The site on the Sporocytophaga chemotaxis protein CheY poses a problem of mixed chemistry. A helix and a nearby loop expose hydrophobic side chains, with arginines on one flank and glutamates on another. A binder has to cover the nonpolar surface while leaving the charges around it with either water or a partner.

The target sequence is: MPYFNTILLVDDDFVNNFITERTLRRSNIAREVKTVRNGEEALTFLTEQINRTPELIILDVNMPEMNGIDFLKNFKKMVLEKNIKVVLLTSVISPGQESSISRLGFEDIMIKPFTEEKLLKILKKDLIAR

The starting binder is a nanobody (VHH) of 117 residues: QVQLQESGGGLVQAGGSLRLSCKASGIVSEIYYTTWYRQAPGKERELVALILSDGDNNTVDSVKGRFTISRDNVQNTVYLEMNNLKPEDTAVYYCNAHNRVTQEDYWGQGTQVTVSS

Predicted starting complex, target first:
């Protein structure tokens, strides 16, 4: 199981944030979990917190203000994008949304709630593919 | 199937206290977390507190320090202890249970809390 220094959690859902933060902490997956409530706050964190660049972003698709797909469009333009893994965590996703995410180069989608098992499945896929 | 029954609501003066109960029956072993929501007239339903099956819990900032959520695994009951109540806390309070296996949510019928000034 890889250890991450910083994970960025992007979701406005209080229940999901509590469960995900707790699961990551109890599993020793992350030393630090930073939680923001929308895509704009996530972009601000990425641009302003250079010494805390996350290694993993856990991103909800359906958020108010800047949704997950709009965030990904902006994130894709950033230099640091290729050094950060993205996992989408959502309750529901439409085929159109899934298509848009795939065109942007992101393929790892997890249905809520977050669990260590679901994350390990995604991470093991990456290890096999290298 | 899970059925939820709320109780403990009522009329109380500002500064008072109430204890709400959410008793679960049916297939309760698959409940992952239980939440309390409230809905004031003309407003959207809002989350107040949550508790996991192992007892880990949290409350939203607006009620932090005044509300405490707890559980009794023998009685299959989740409690919301509300202290220092304010007129702004007036609402119908609902409990919700989330099933870990089916991902289904179950709702109670709600209990009215009215805080008079």

Every structure and outcome here is a computed view of the interface, and none comes from an experiment. Residues are numbered sequentially along each chain, not by an antibody scheme. Each variant is made from the best design so far, called the reference, and is compared with it.

At the start, the binder's CDR2 lies along the helix, with Leu50, Leu52, Asp56 and Asn58 together covering target Phe14, Val15, Phe18 and Arg22. Framework Leu47 and Val60 also meet target Phe14, and Tyr33 in CDR1 rests on target Val15 and Ile19.

The first variant, D54F/N58D, edits CDR2, where Asp54 forms a salt bridge with target Arg22 and Asn58 lies against target Phe14 and Phe18. The model says the pair strengthens the interface, and the variant becomes the reference. Phe54 lies along target Arg22 and Arg26, plausibly because an aromatic face suits arginine's flat, positive head, while Asp58 keeps the contacts of Asn58. Elsewhere, binder Tyr32 gains hydrogen bonds to target Thr23 and the Phe114 backbone, and some contacts lapse, including the salt bridge from binder Asp56 to target Arg26. This comparison cannot divide the credit between the edits.

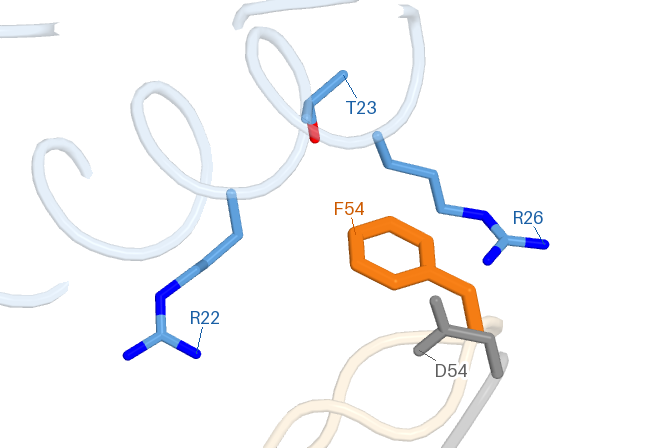
D54F beside target Arg22, Thr23 and Arg26, with the old binder laid onto the new pose, the old side chain in gray, the new one in orange and target residues in blue. Each close-up shows one of several predicted models, with close polar atoms joined by dashes; the text counts only contacts that most of the models share.

F54R/R100V replaces that ring on the target's arginines along with Arg100 in CDR3, which forms salt bridges with target Glu116 and Glu117. The predicted verdict is a severely impaired binder. Arg54 puts a positive charge next to target Arg26, and Val100 touches target Pro113 but cannot pair with the glutamates. Repulsion and lost charge pairing may each contribute.

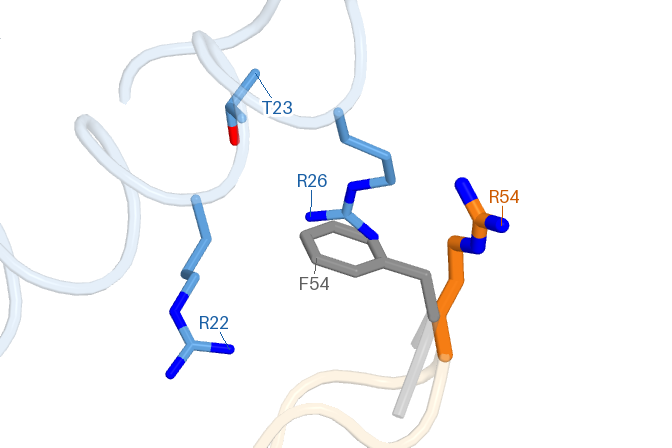
F54R with target Arg22, Thr23 and Arg26.

N57L changes a CDR2 asparagine that only grazes target Phe18. With this edit, the binder's modelled hold on the target loosens sharply. The model can no longer place the binder reliably, and so small an original contact does not explain why. Asn57 may help to shape its own loop.

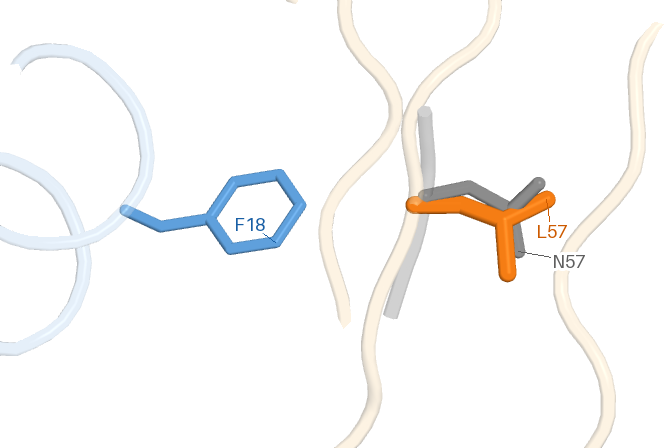
N57L with target Phe18.

D58E lengthens the binder's acidic side chain beside target Phe14 and Phe18. Computationally, the variant binds comparably to the reference, and Asp58 stays. Glu58 touches the same rings, which suggests room for an extra methylene but no reward for it.

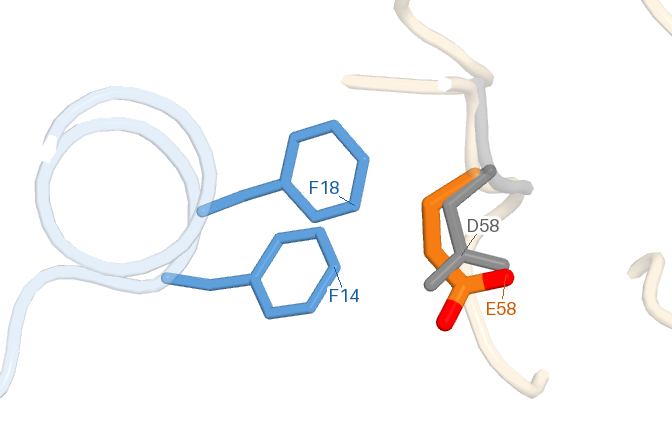
D58E with target Phe14 and Phe18.

L50I moves the branch point of a CDR2 side chain that, in the reference, rests on target Phe18. The edit is predicted to enhance affinity and is carried forward. Ile50 keeps that contact and also reaches target Ile19. Branching nearer the backbone probably fits this hydrophobic stretch of helix more closely, with no added bulk.

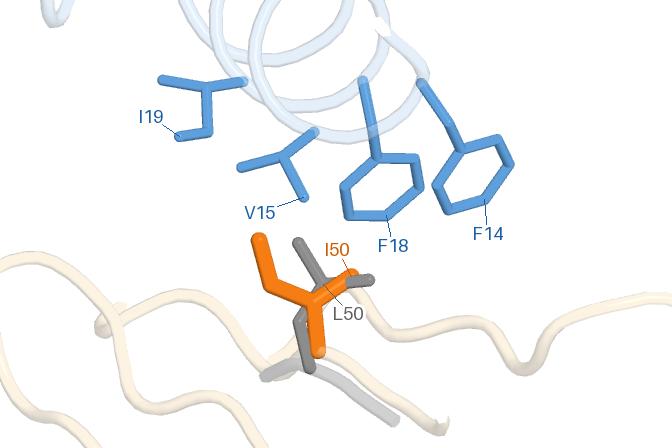
L50I with target Phe14, Val15, Phe18 and Ile19.

Y33F removes the hydroxyl from a CDR1 ring that sits against target Ile19 and Pro113. We'd expect stronger binding than the reference's, and this variant takes its place. Phe33 has the same partners, so the contacts alone do not account for the gain. One possibility is that the hydroxyl gives up water in these nonpolar surroundings without a hydrogen bond in return.

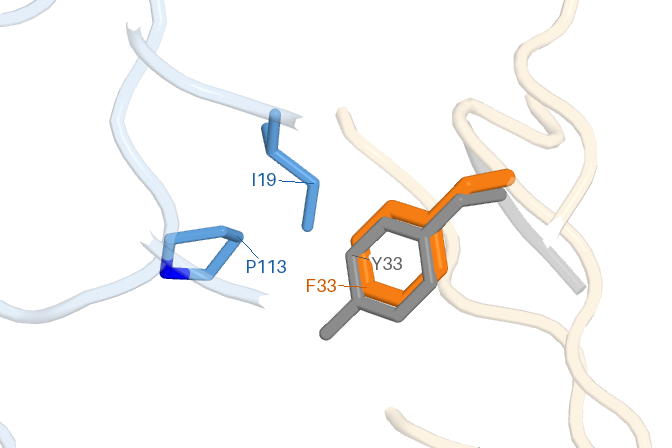
Y33F with target Ile19 and Pro113.

Y32W/R100N alters CDR1 and CDR3 together. Binder Tyr32 nestles among target Ile19, Pro113, Phe114 and Thr115 and hydrogen-bonds to Thr23 and the Phe114 backbone, while binder Arg100 pairs with target Glu116 and Glu117. The model says these edits greatly weaken the interface. Trp32 retains only target Ile19 and Pro113, Asn100 merely brushes target Thr115, and binder Phe54 loses a contact with target Thr23. The missing hydrogen bonds and salt bridges are both likely causes.

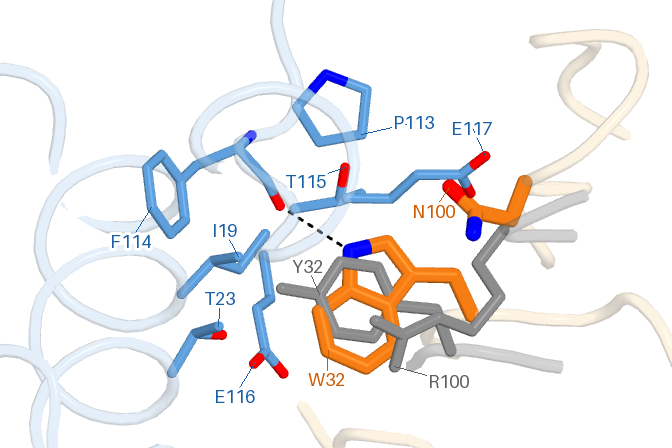
Y32W/R100N with target Ile19, Thr23 and Pro113 through Glu117.

F54D restores the starting aspartate where the binder's ring now covers target Arg22, Thr23 and Arg26. The computed verdict is a much poorer binder. Asp54 makes a salt bridge with target Arg26, but binder Leu52 leaves target Ile19 and Arg22, and binder Arg100 loses target Glu116. This single edit isolates the value of Phe54 in the reference. Broad packing across the arginines appears to be worth more here than an exposed ion pair.

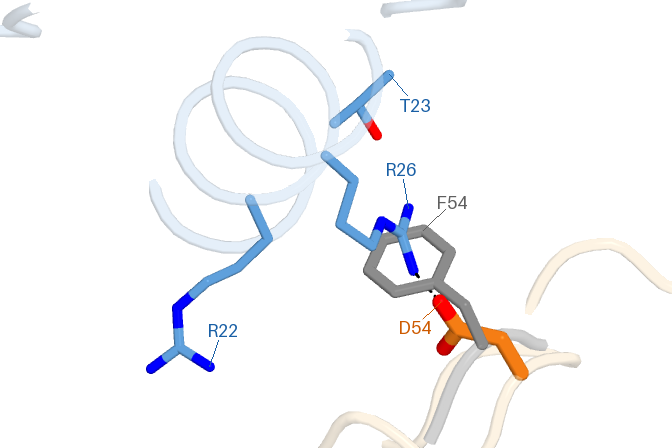
F54D with target Arg22, Thr23 and Arg26.

D56Y puts a ring in place of a CDR2 aspartate that touches target Phe18 and forms a salt bridge with Arg22. The binder's predicted hold becomes far looser. No dependable pose emerges, so the new contacts are unknown. Lost charge or added bulk could be responsible, and the preference for an aromatic at binder position 54 does not seem to extend to this neighbour.

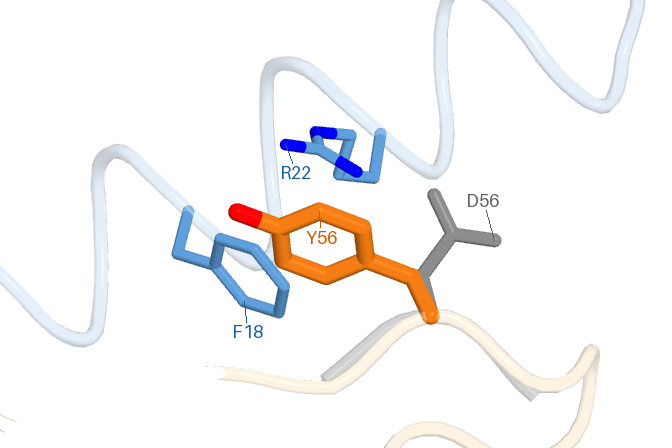
D56Y laid onto the earlier design's pose, with target Phe18 and Arg22.

I50M offers a longer, unbranched chain where binder Ile50 meets target Phe18 and Ile19. In the computation, it binds less favorably than the reference. Met50 keeps those partners and adds target Val15, while binder Asp56 slips off target Phe18. Since leucine and methionine both trail isoleucine, a compact, less flexible shape probably matters more than reach.

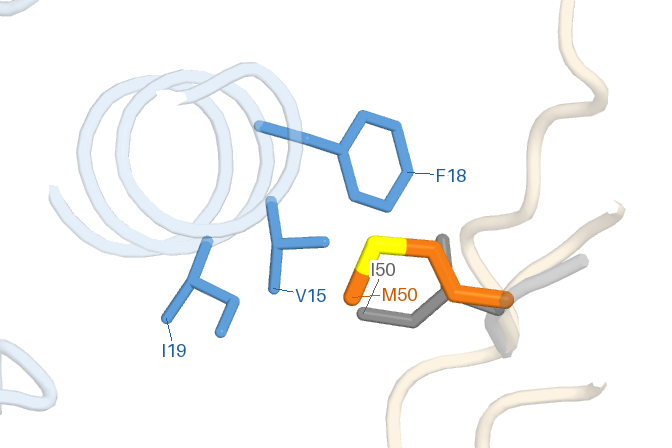
I50M with target Val15, Phe18 and Ile19.

Y32E/E104K replaces the tyrosine bonded to target Thr23 and Phe114 and reverses the charge of CDR3 Glu104, which has no lasting contact with the target. The pair is predicted to reduce affinity greatly. Neither new side chain settles on the target, and binder Leu52, Phe54 and Arg100 lose target Ile19, Thr23 and Glu116, respectively. Loss of the tyrosine is the likelier cause, though an effect of Lys104 cannot be excluded.

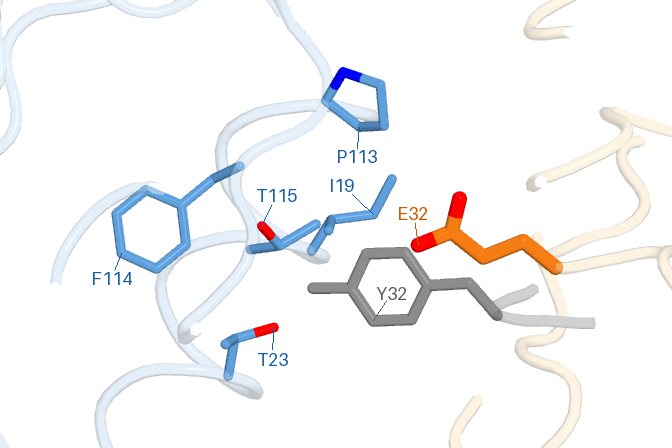
Y32E with target Ile19, Thr23, Pro113, Phe114 and Thr115.

D56S/R100Y removes the binder's charged partners for target Arg22 on one flank and for target Glu116 and Glu117 on the other. We'd expect binding far weaker than the reference's. The binder's placement becomes uncertain. The salt bridges may help to orient it, but the effects of the two edits cannot be separated.

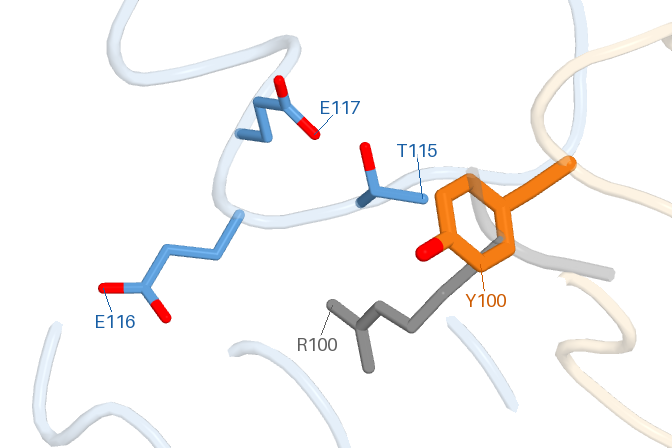
R100Y with target Thr115, Glu116 and Glu117.

L52D introduces a charge where a CDR2 leucine lies against target Phe18, Ile19 and Arg22. The model says this weakens the interface. Asp52 keeps target Phe18 and, along with binder Asp56, gains a salt bridge to target Arg26. It gives up the leucine's other contacts, however, and binder Phe54 leaves target Arg22 and Thr23. New ion pairs again seem unable to repay lost packing.

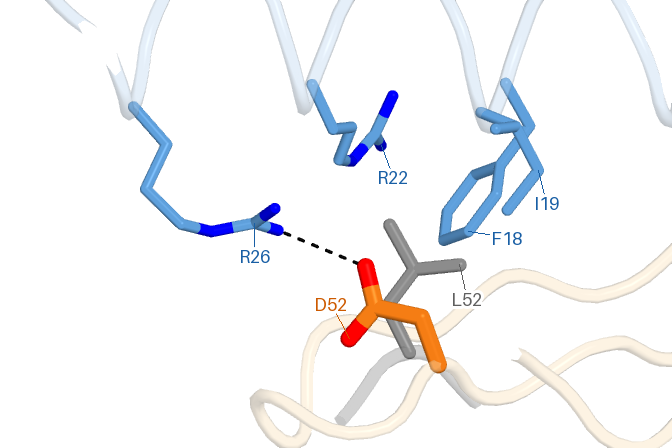
L52D with target Phe18, Ile19, Arg22 and Arg26.

F54Y/T59L adds a hydroxyl to the ring over target Arg22, Thr23 and Arg26 and enlarges CDR2 Thr59, which only skims target Phe14. The predicted verdict is an impaired binder. Tyr54 hydrogen-bonds to target Thr23 and stays on Arg26 but leaves Arg22, while Leu59 remains peripheral. Binder Leu52 loses target Ile19 and binder Asp56 loses target Phe18, suggesting that CDR2 sits less snugly.

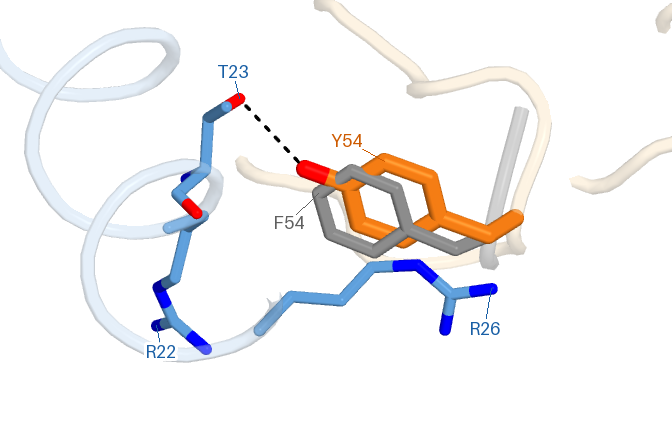
F54Y with target Arg22, Thr23 and Arg26.

F54Y/T59I makes the same change to that ring, with isoleucine now replacing the threonine near target Phe14. The modelled hold loosens greatly. Tyr54 touches only target Arg26, Ile59 hardly reaches target Phe14, and binder Leu52 and Asp56 lose the same contacts as before. Tyrosine may fit poorly here, but neither variant tests it alone, and the difference between them implies that position 59 matters despite its slight contact.

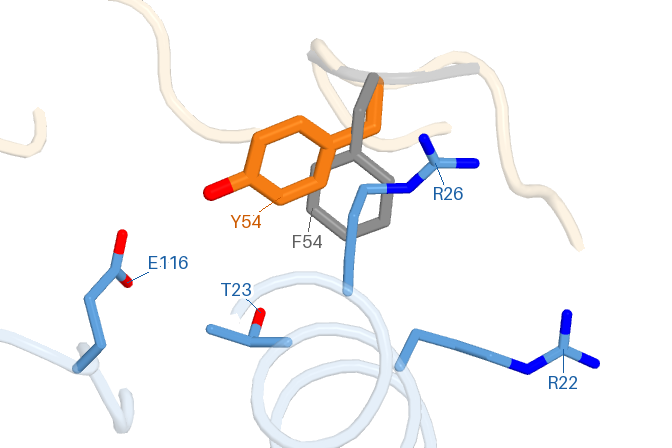
F54Y with target Arg22, Thr23, Arg26 and Glu116.

Y32F deletes just the hydroxyl through which binder Tyr32 bonds to target Thr23 and the Phe114 backbone. Computed binding compares unfavorably with the reference. Phe32 still lies on target Ile19, Pro113 and Thr115, but the hydrogen bonds and the Phe114 contact are gone. The contrast with Y33F suggests that an interface hydroxyl is worth keeping when it has polar partners.

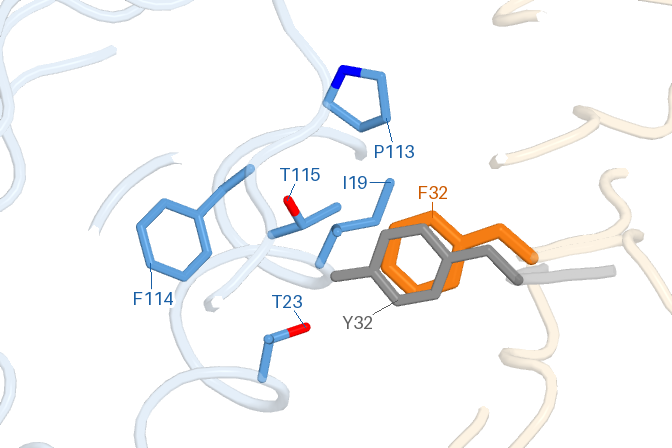
Y32F with target Ile19, Thr23, Pro113, Phe114 and Thr115.

Y32N/I50W shrinks the tyrosine that spans the target's helix and loop and enlarges the isoleucine on target Phe18 and Ile19. The prediction is a large loss of affinity. The model finds no convincing arrangement of the complex. A gap at binder position 32 and crowding at position 50 are both plausible.

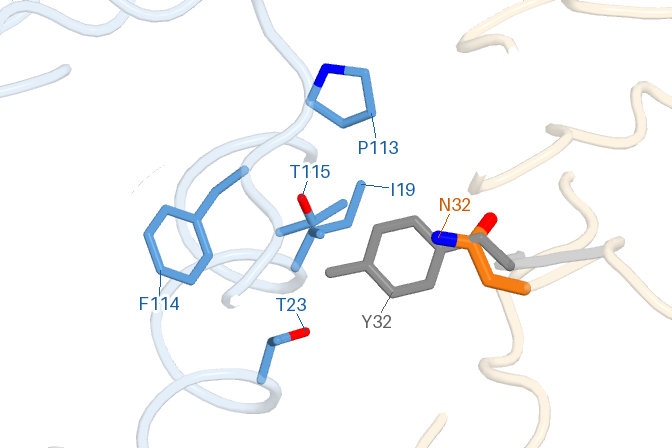
Y32N laid onto the earlier design's pose, with target Ile19, Thr23, Pro113, Phe114 and Thr115.

Y32S keeps a hydroxyl but discards the ring that lies among target Ile19, Pro113, Phe114 and Thr115. We'd expect much weaker binding than the reference's. Ser32 makes no persistent contact, binder Phe54 leaves target Thr23, and binder Arg100 loses its salt bridges. Serine is probably too short to reach the tyrosine's partners, and because it fares worse than phenylalanine, the ring itself appears to help seat the binder.

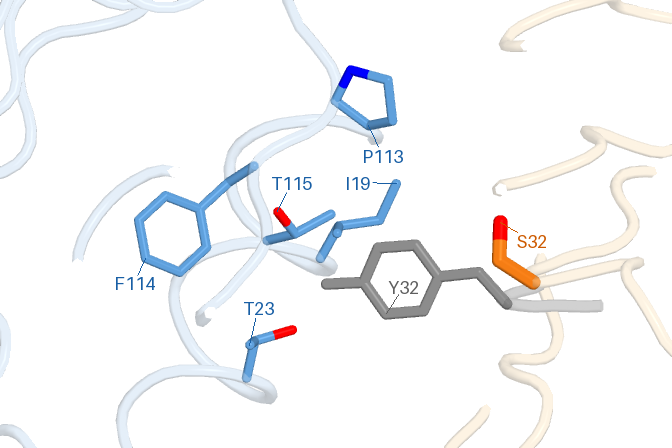
Y32S with target Ile19, Thr23, Pro113, Phe114 and Thr115.

The best design overall carries Y33F/L50I/D54F/N58D. It is predicted to bind far better than the starting nanobody, and its interface is modelled with confidence.

Its sequence is: QVQLQESGGGLVQAGGSLRLSCKASGIVSEIYFTTWYRQAPGKERELVAIILSFGDNDTVDSVKGRFTISRDNVQNTVYLEMNNLKPEDTAVYYCNAHNRVTQEDYWGQGTQVTVSS

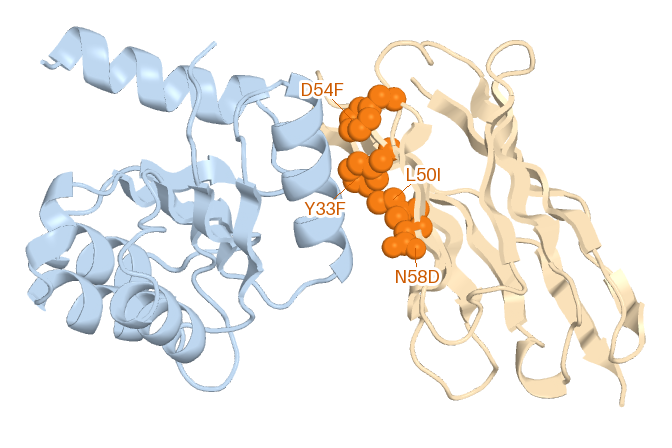
The whole final complex, with the target in pale blue, the binder in pale orange and the side chains that differ from the start as orange spheres.

Against this target, the predictions favor a closely fitted hydrophobic centre. On the binder, that means Phe33 against target Ile19 and Pro113, a compact Ile50 and a nonpolar Leu52 over target Phe18 and Ile19, and Phe54 across target Arg22, Thr23 and Arg26. Binder position 32 does best as tyrosine, with its ring on the target's loop and its hydroxyl bonded to target Thr23 and the Phe114 backbone.

At the edges, the favored design pairs binder Asp56 with target Arg22 and binder Arg100 with target Glu116 and Glu117, although Arg100 is never edited alone. Binder position 58 accepts either aspartate or glutamate. The remaining contacts, all untested, run from binder Leu47 to target Phe14 and Val15, from His98 to target Pro113, and from Gln103 to target Lys118.

The predictions disfavor trading the packing at binder positions 52 and 54 for charge, even where a salt bridge results. They also argue against removing either the ring or the hydroxyl of Tyr32, putting a longer, flexible chain at position 50 or a tyrosine at position 56, and assuming that Asn57 and Thr59 are free to change because they scarcely meet the target.